Researcher: A phenylalanine juts from a helix at the heart of this site, on a CAP domain-containing protein from Paracoccaceae. The target sequence is: MKKTPSARTKSRLATATLFLAALSACAPAPKPKPTPPAPPPIVGSTPGHCSVPADIDIFREKLLAGINAERVKKDLSPLSVSPKLEQIAQQQACDDAVQGIYSHTGLDGSSYADRLKRIGYPTKGAHENTGMGAPAEGNDTVKTIVGFWMLSIYHRNNMLDPKITQAGIGRAHGSNGNDFWVVDFGRP

The starting binder, a 68-residue minibinder, is: MTELEEQIEEQLEVLEREFGNNPEARKRIKKIVKKFRAYLNGDDDDDDELESIKQELLSLMQSYFGFA

A model of the two together, with the target as the first chain:
């Protein structure tokens, strides 16, 4: 006593209905509108427009560790790396190096909020710290950066915000021996 | 020591290592260190003096580094 009604598939088509559309193929299709040209590349928004230190990965690791050491002292969770925040931090460091200024404004006039939106970072909180200096042999630039930011209330508040979870770090060589650095903080 | 006092002390030690070979910087660091030691010893220990010491330290650092 097995009943398996095969109610699968009817292959009966009304074959006459679709042929009329094919006979209309002689009508010209609407011409597609021209695609707008791509916007030109933005100078200084491309990593290839500046000189990046050969040891950039060591700098990123050490500076993040310095920031996270201060967070752990305050019972805050350490920040993890965001590749998106790293990309826009590096772009901003390059823009600062090209301009010879430490700034929150990109060469294209963008704010940090604009850059977050452009890279598709869904932010629930975001901060940016910037700086510059002339590194000398034997100097610990990371300790100087972290120490200054811990003494400066607005920079300190950015580093110690309990709501942020990620960071990205950039550095670029500028003219006259100055380097420029950016730390972008976020919560996706 | 308070957190601010510890931060000032730590940063003065960093700056002595980083700028000890710069005579102008060394002179400014020594002046700040002298003021901070007097503050810690109770000679001039109000909150306005500690804030003044912090501002002198930040000004020294900004002579050699930019921050925003």
């Amino acid at each position: 006593m097995k009943k398996t009604p095969s109610a699968r598939t009817k292959s009966r088509l009304a074959t006459a209905t679709l042929f009329l559309a094919a006979l209309s193929a002689c009508a010209p299709a609407p011409k597609p509108k021209p695609t707008p040209p791509a916007p030109p590349p933005i100078v200084g928004s491309t990593p290839g427009h500046c000189s990046v230190p050969a040891d950039i990965d060591i700098f990123r690791e050490k500076l993040l560790a310095g920031i996270n050491a201060e967070r752990v002292k305050k019972d805050l969770s350490p920040l993890s790396v965001s590749p998106k925040l790293e990309q826009i931090a590096q772009q901003q460091a390059c823009d600062d190096a090209v301009q010879g200024i430490y700034s929150h404004t990109g060469l294209d006039g963008s704010s940090y909020a604009d850059r977050l939106k452009r890279i598709g970072y869904p932010t629930k909180g975001a901060h940016e710290n910037t700086g510059m200096g002339a590194p000398a042999e034997g100097n610990d630039t990371v300790k100087t950066i972290v120490g200054f930011w811990m003494l400066s209330i607005y920079h300190r508040n950015n580093m110690l915000d309990p709501k942020i979870t990620q960071a990205g770090i950039g550095r670029a060589h500028g003219s006259n021996g100055n380097d420029f650095w950016v730390v972008d903080f976020g919560r996706p | 020591m308070t957190e601010l006092e510890e931060q000032i002390e730590e940063q003065l030690e960093v700056l002595e290592r980083e700028f000890g070979n710069n005579p102008e910087a060394r002179k400014r660091i020594k002046k700040i260190v002298k003021k901070f030691r007097a503050y810690l010893n109770g000679d001039d220990d109000d909150d306005d003096e500690l804030e003044s010491i912090k501002q002198e330290l930040l000004s020294l650092m900004q002579s050699y580094f930019g921050f925003a």

How do they meet?

Modeller: Every structure and outcome here is a computed prediction, with nothing measured in an assay. The binder's first and third helices lie against the target helix bearing Phe148 and Leu151, while its tail pairs with the target strand at Thr130 and Met132. Each variant is compared with the baseline, the best design so far.

Researcher: In the binder's first helix, Glu10 sits near the target's Glu70, a like charge. What does Glu10→Asp do?

Modeller: Predicted binding is essentially unchanged, so the baseline stays. Asp10 has no steady contact and the pose shifts. Separating those charges apparently offers little.

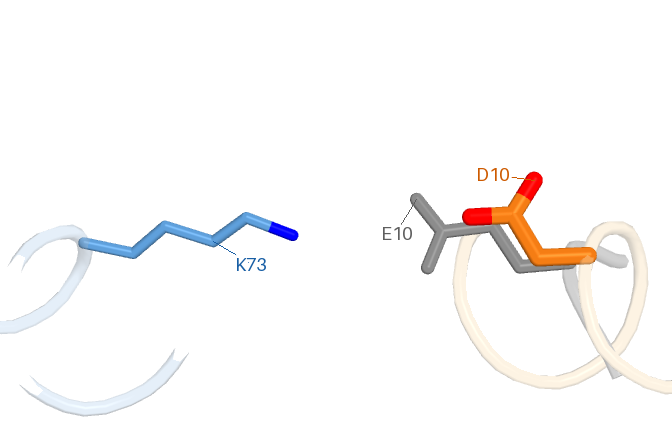
Glu10→Asp near target Lys73, with the old side chain gray, the new one orange and target residues blue. Throughout, dashed lines are the polar contacts of just the one model drawn; the text goes by what most predictions agree on, which may be fewer bonds.

Researcher: Gln7, in the same helix, rests on the target's Met150. And Gln7→Leu?

Modeller: It is superior by the score and becomes the baseline. Leu7 also touches Met150, and binder Glu10 no longer sits by target Glu70. A hydrocarbon side chain probably suits methionine better than a polar amide does.

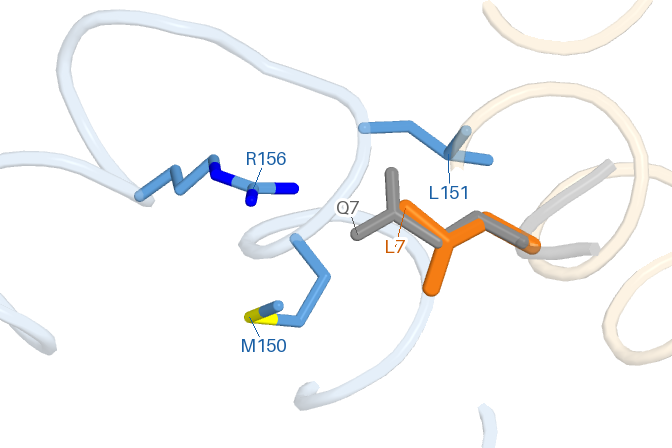
Gln7→Leu with target Met150, Leu151 and Arg156.

Researcher: What about Lys54→Tyr in the third helix, where the lysine lies against target Leu151?

Modeller: Predicted binding is reduced, and Lys54 stays. The tyrosine touches Leu151 and hydrogen-bonds to its backbone, and binder Gln11 gains a bond to target Thr144. But binder Leu58 loses Leu151 and Gln62 loses Phe148, so the ring may disturb its neighbours' packing.

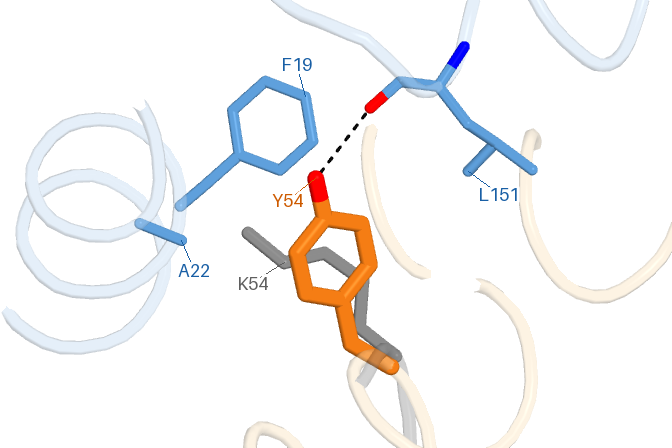
Lys54→Tyr with target Phe19, Ala22 and Leu151, the old binder laid onto the new pose.

Researcher: Glu3, in the first helix, forms salt bridges with the target's Lys74 and Arg156. How does Glu3→Asp fare?

Modeller: It is inferior by the score and is dropped. Asp3 keeps only Lys74, and the pose shifts. The shorter acid probably lacks the reach this position needs.

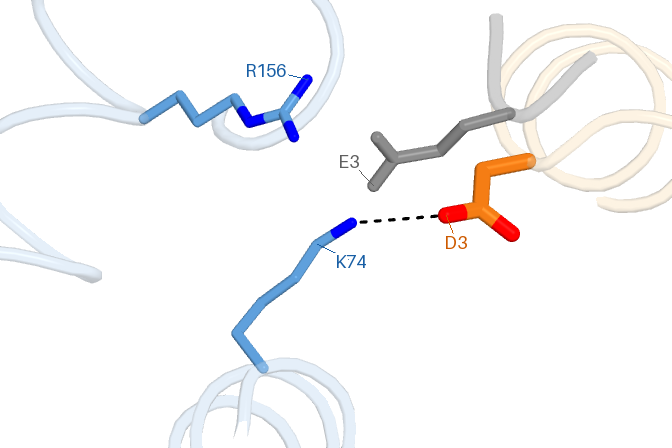
Glu3→Asp with target Lys74 and Arg156.

Researcher: Leu57, in the third helix, touches target Leu151. What follows from Leu57→Tyr?

Modeller: Predicted binding is reduced, so leucine remains. Tyr57 keeps Leu151 and adds packing and a backbone hydrogen bond at target Phe148. Those contacts don't explain the decline.

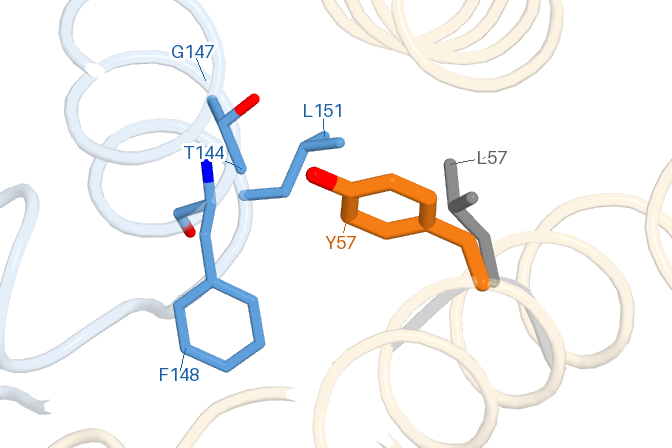
Leu57→Tyr with target Phe148 and Leu151, the old binder laid onto the new pose.

Researcher: Take Leu7→Phe with Leu58→Ser. Leu7 contacts target Met150, while Leu58, in the third helix, covers Phe148 and Leu151.

Modeller: The pair is far inferior by the score and is discarded. The binder can no longer be placed with confidence. Serine may strip away hydrophobic cover, or phenylalanine may crowd the first helix, but the effects can't be separated.

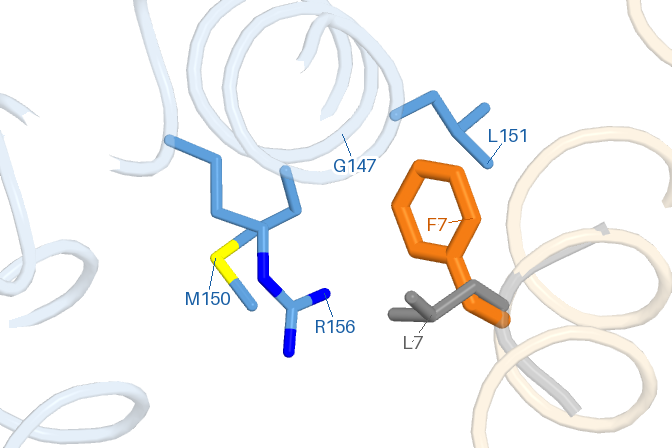
Leu7→Phe with target Met150 and Leu151, the variant laid onto the earlier design's pose.

Researcher: And Gln11→His with Phe65→Tyr? Gln11, in the first helix, meets target Gly147 and Leu151. Phe65, in the loop before the tail, meets Gly133, Thr144 and Trp181.

Modeller: Predicted binding is greatly reduced, and neither is kept. Both retain their partners, and His11 adds a hydrogen bond to the Gly147 backbone. Burying the tyrosine hydroxyl could be costly, but the contacts reveal no culprit.

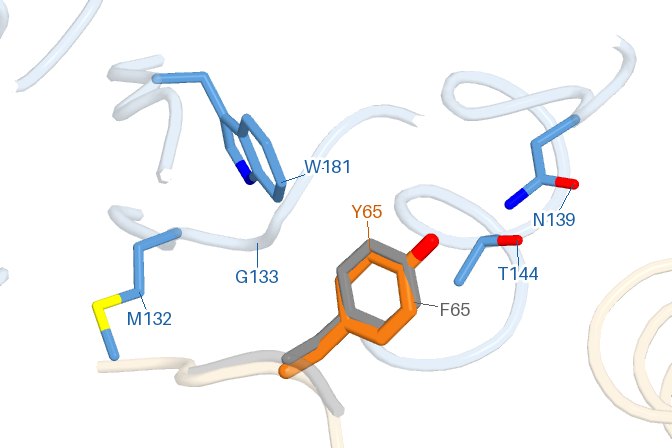
Phe65→Tyr with target Gly133, Thr144 and Trp181.

Researcher: Met61, in the third helix, leans on target Phe148. What does Met61→Asn give?

Modeller: A variant inferior by the score, so Met61 stays. Asn61 still touches Phe148, but the pose shifts, and despite gains elsewhere, binder Leu58 and Gln62 both lose that ring. A short polar side chain probably fits this hydrophobic spot poorly.

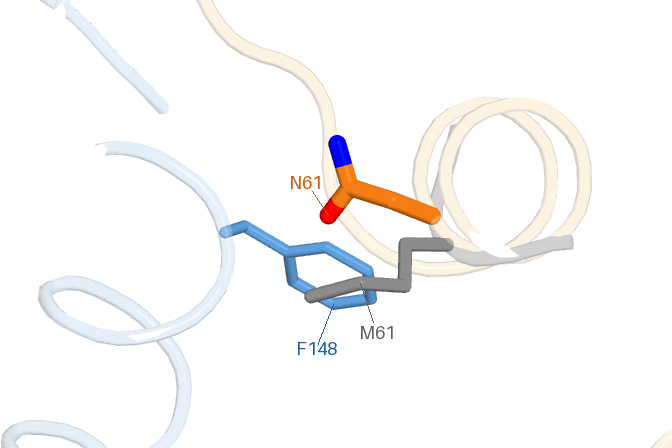
Met61→Asn with target Phe148, the old binder laid onto the new pose.

Researcher: What about Leu58→Met with Phe65→Met? Leu58 lies on target Phe148 and Leu151, and Phe65 on Gly133, Thr144 and Trp181.

Modeller: Predicted binding is improved, and both enter the baseline. Met58 keeps its partners and reaches target Ser152, while Met65 keeps Thr144 and Trp181. Binder Gln11 trades its Leu151 contact for a hydrogen bond to the Lys143 backbone. Flexible hydrophobic chains may settle better here, though neither substitution can be credited alone.

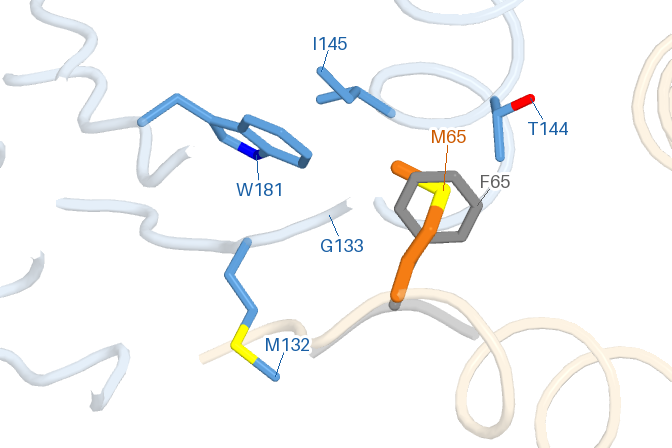
Phe65→Met with target Gly133, Thr144 and Trp181.

Researcher: Consider Gln11→Leu with Ala68→Leu. Gln11 has that bond and touches target Gly147. Ala68, ending the tail, touches Tyr102 and hydrogen-bonds through its backbone to Thr130 and His155.

Modeller: Predicted binding is about the same, so the baseline holds. The pose shifts, and Leu11 gives up its hydrogen bond but touches Leu151. Leu68 keeps the backbone bonds and adds target Ser103 and His104. Gains and losses may cancel, or both changes may matter little.

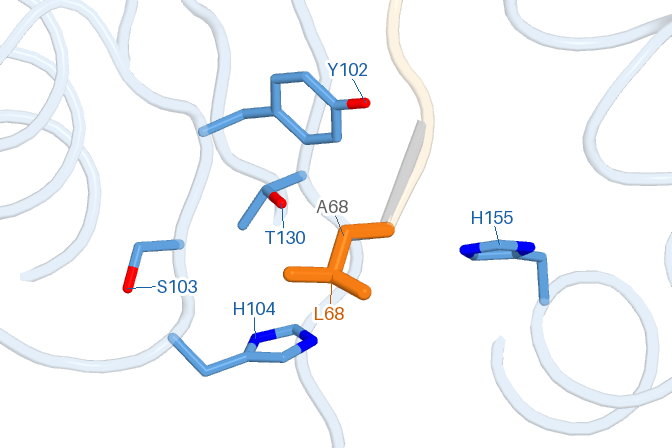
Ala68→Leu with target Tyr102, Ser103, His104, Thr130 and His155.

Researcher: In this baseline, Met61 contacts target Thr144 and Phe148. How about Met61→Trp?

Modeller: It is far inferior by the score and is set aside. Trp61 has the same partners, and small gains appear elsewhere, so the contacts give no explanation. Together with the asparagine result, it suggests a need for a hydrophobic chain of moderate size.

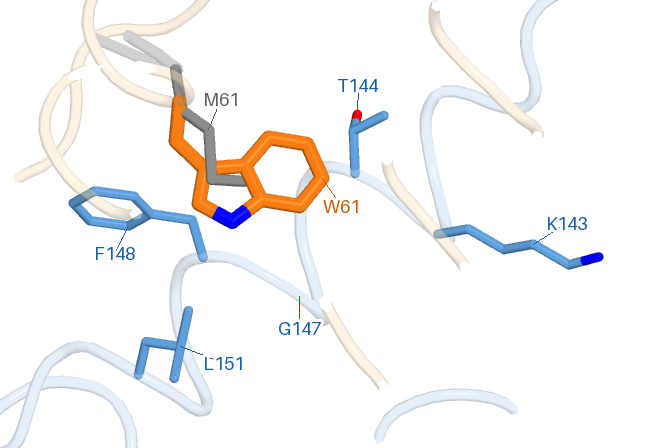
Met61→Trp with target Thr144, Phe148 and Leu151.

Researcher: Leu7 now touches both Met150 and Leu151 on the target. What happens with Leu7→Gln?

Modeller: Predicted binding is reduced, and Leu7 is retained. Glutamine reaches only Met150. Leucine is thus favored in both backgrounds, probably because it better matches this hydrophobic patch.

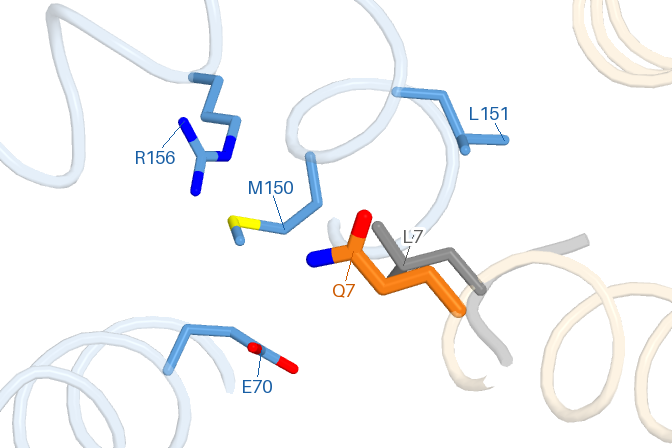
Leu7→Gln with target Met150, Leu151 and Arg156.

Researcher: Gly66, in the tail, pairs backbone to backbone with target Met132. And Gly66→Arg?

Modeller: That variant is inferior by the score, so glycine stays. Arg66 preserves the pairing and rests on target Tyr102 and Met132. Its neighbours gain packing, but binder Arg17 loses a salt bridge to target Asp140. A large side chain in the tail may unsettle the first helix.

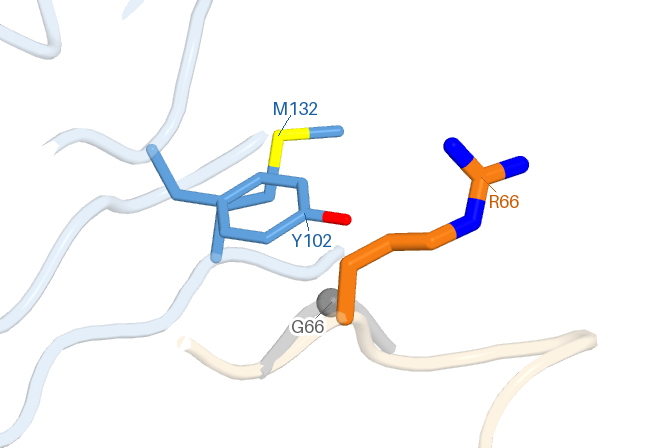
Gly66→Arg with target Tyr102 and Met132.

Researcher: What of Gln11→Lys, where glutamine touches target Gly147 and bonds to the Lys143 backbone?

Modeller: Predicted binding is sharply reduced, and Gln11 remains. No reliable binding arrangement emerges. Since leucine was tolerated in a paired substitution, the trouble is more likely a buried positive charge near Lys143 than the missing hydrogen bond.

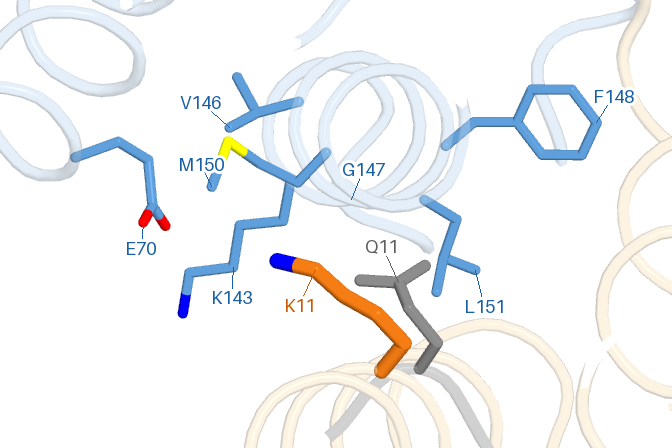
Gln11→Lys with target Lys143, Gly147 and Leu151.

Researcher: Glu18, in the first helix, lies against target Asp140. What does Glu18→Arg do?

Modeller: Predicted binding is improved, making this the baseline. Arg18 lies along target Ala136 and Asp140 and hydrogen-bonds to Thr144 and the Ala134 backbone. Binder Glu3 also comes near the like charge of target Glu70. A long, positive hydrogen-bond donor probably suits this spot better than one acid beside another.

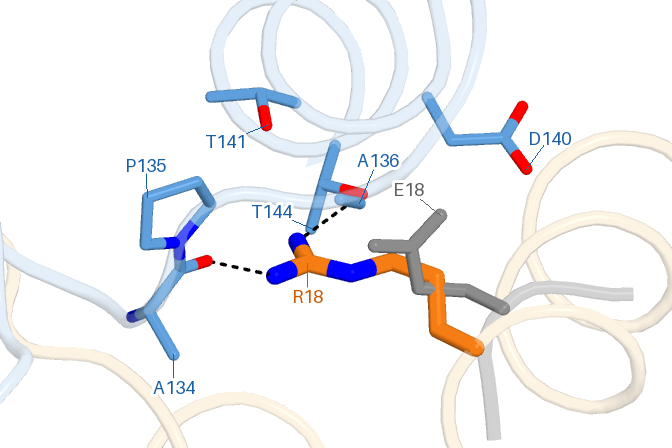
Glu18→Arg with target Ala134, Ala136, Asp140 and Thr144.

Researcher: Which design is best overall?

Modeller: That one, carrying Gln7→Leu, Glu18→Arg, Leu58→Met and Phe65→Met. It is far superior to the start by the score, with a confidently predicted interface. Its sequence is: MTELEELIEEQLEVLERRFGNNPEARKRIKKIVKKFRAYLNGDDDDDDELESIKQELMSLMQSYMGFA

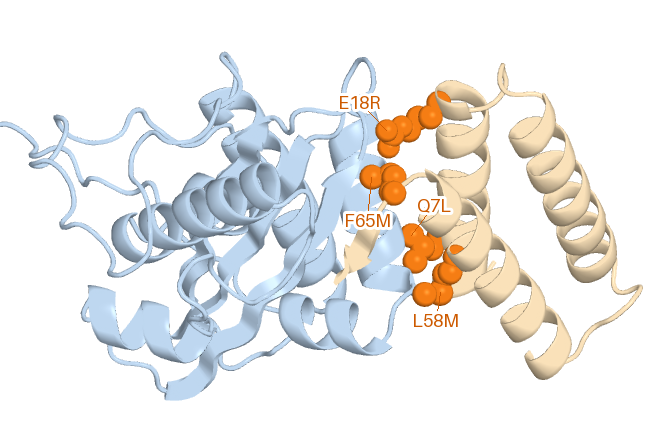
The final complex, target pale blue and binder pale orange, with side chains that differ from the start as orange spheres.

Researcher: So what does this target want from a binder?

Modeller: The predictions favor medium-sized hydrophobic side chains around the target's Phe148, Met150 and Leu151: leucine at binder positions 7 and 57, and methionine at 61. Methionines at 58 and 65, the latter against target Trp181, are favored as a pair.

Around that core, they favor glutamate at binder position 3 for target Lys74, an uncharged residue at 11, and arginine at 18 beside target Asp140. The tail pairs through its backbone with target Thr130 and Met132, with glycine preferred to arginine at 66.

They disfavor bulky aromatics at binder positions 54, 57 and 61, asparagine at 61, a shortened acid at 3 and lysine at 11. Extra contacts alone often bring no predicted gain.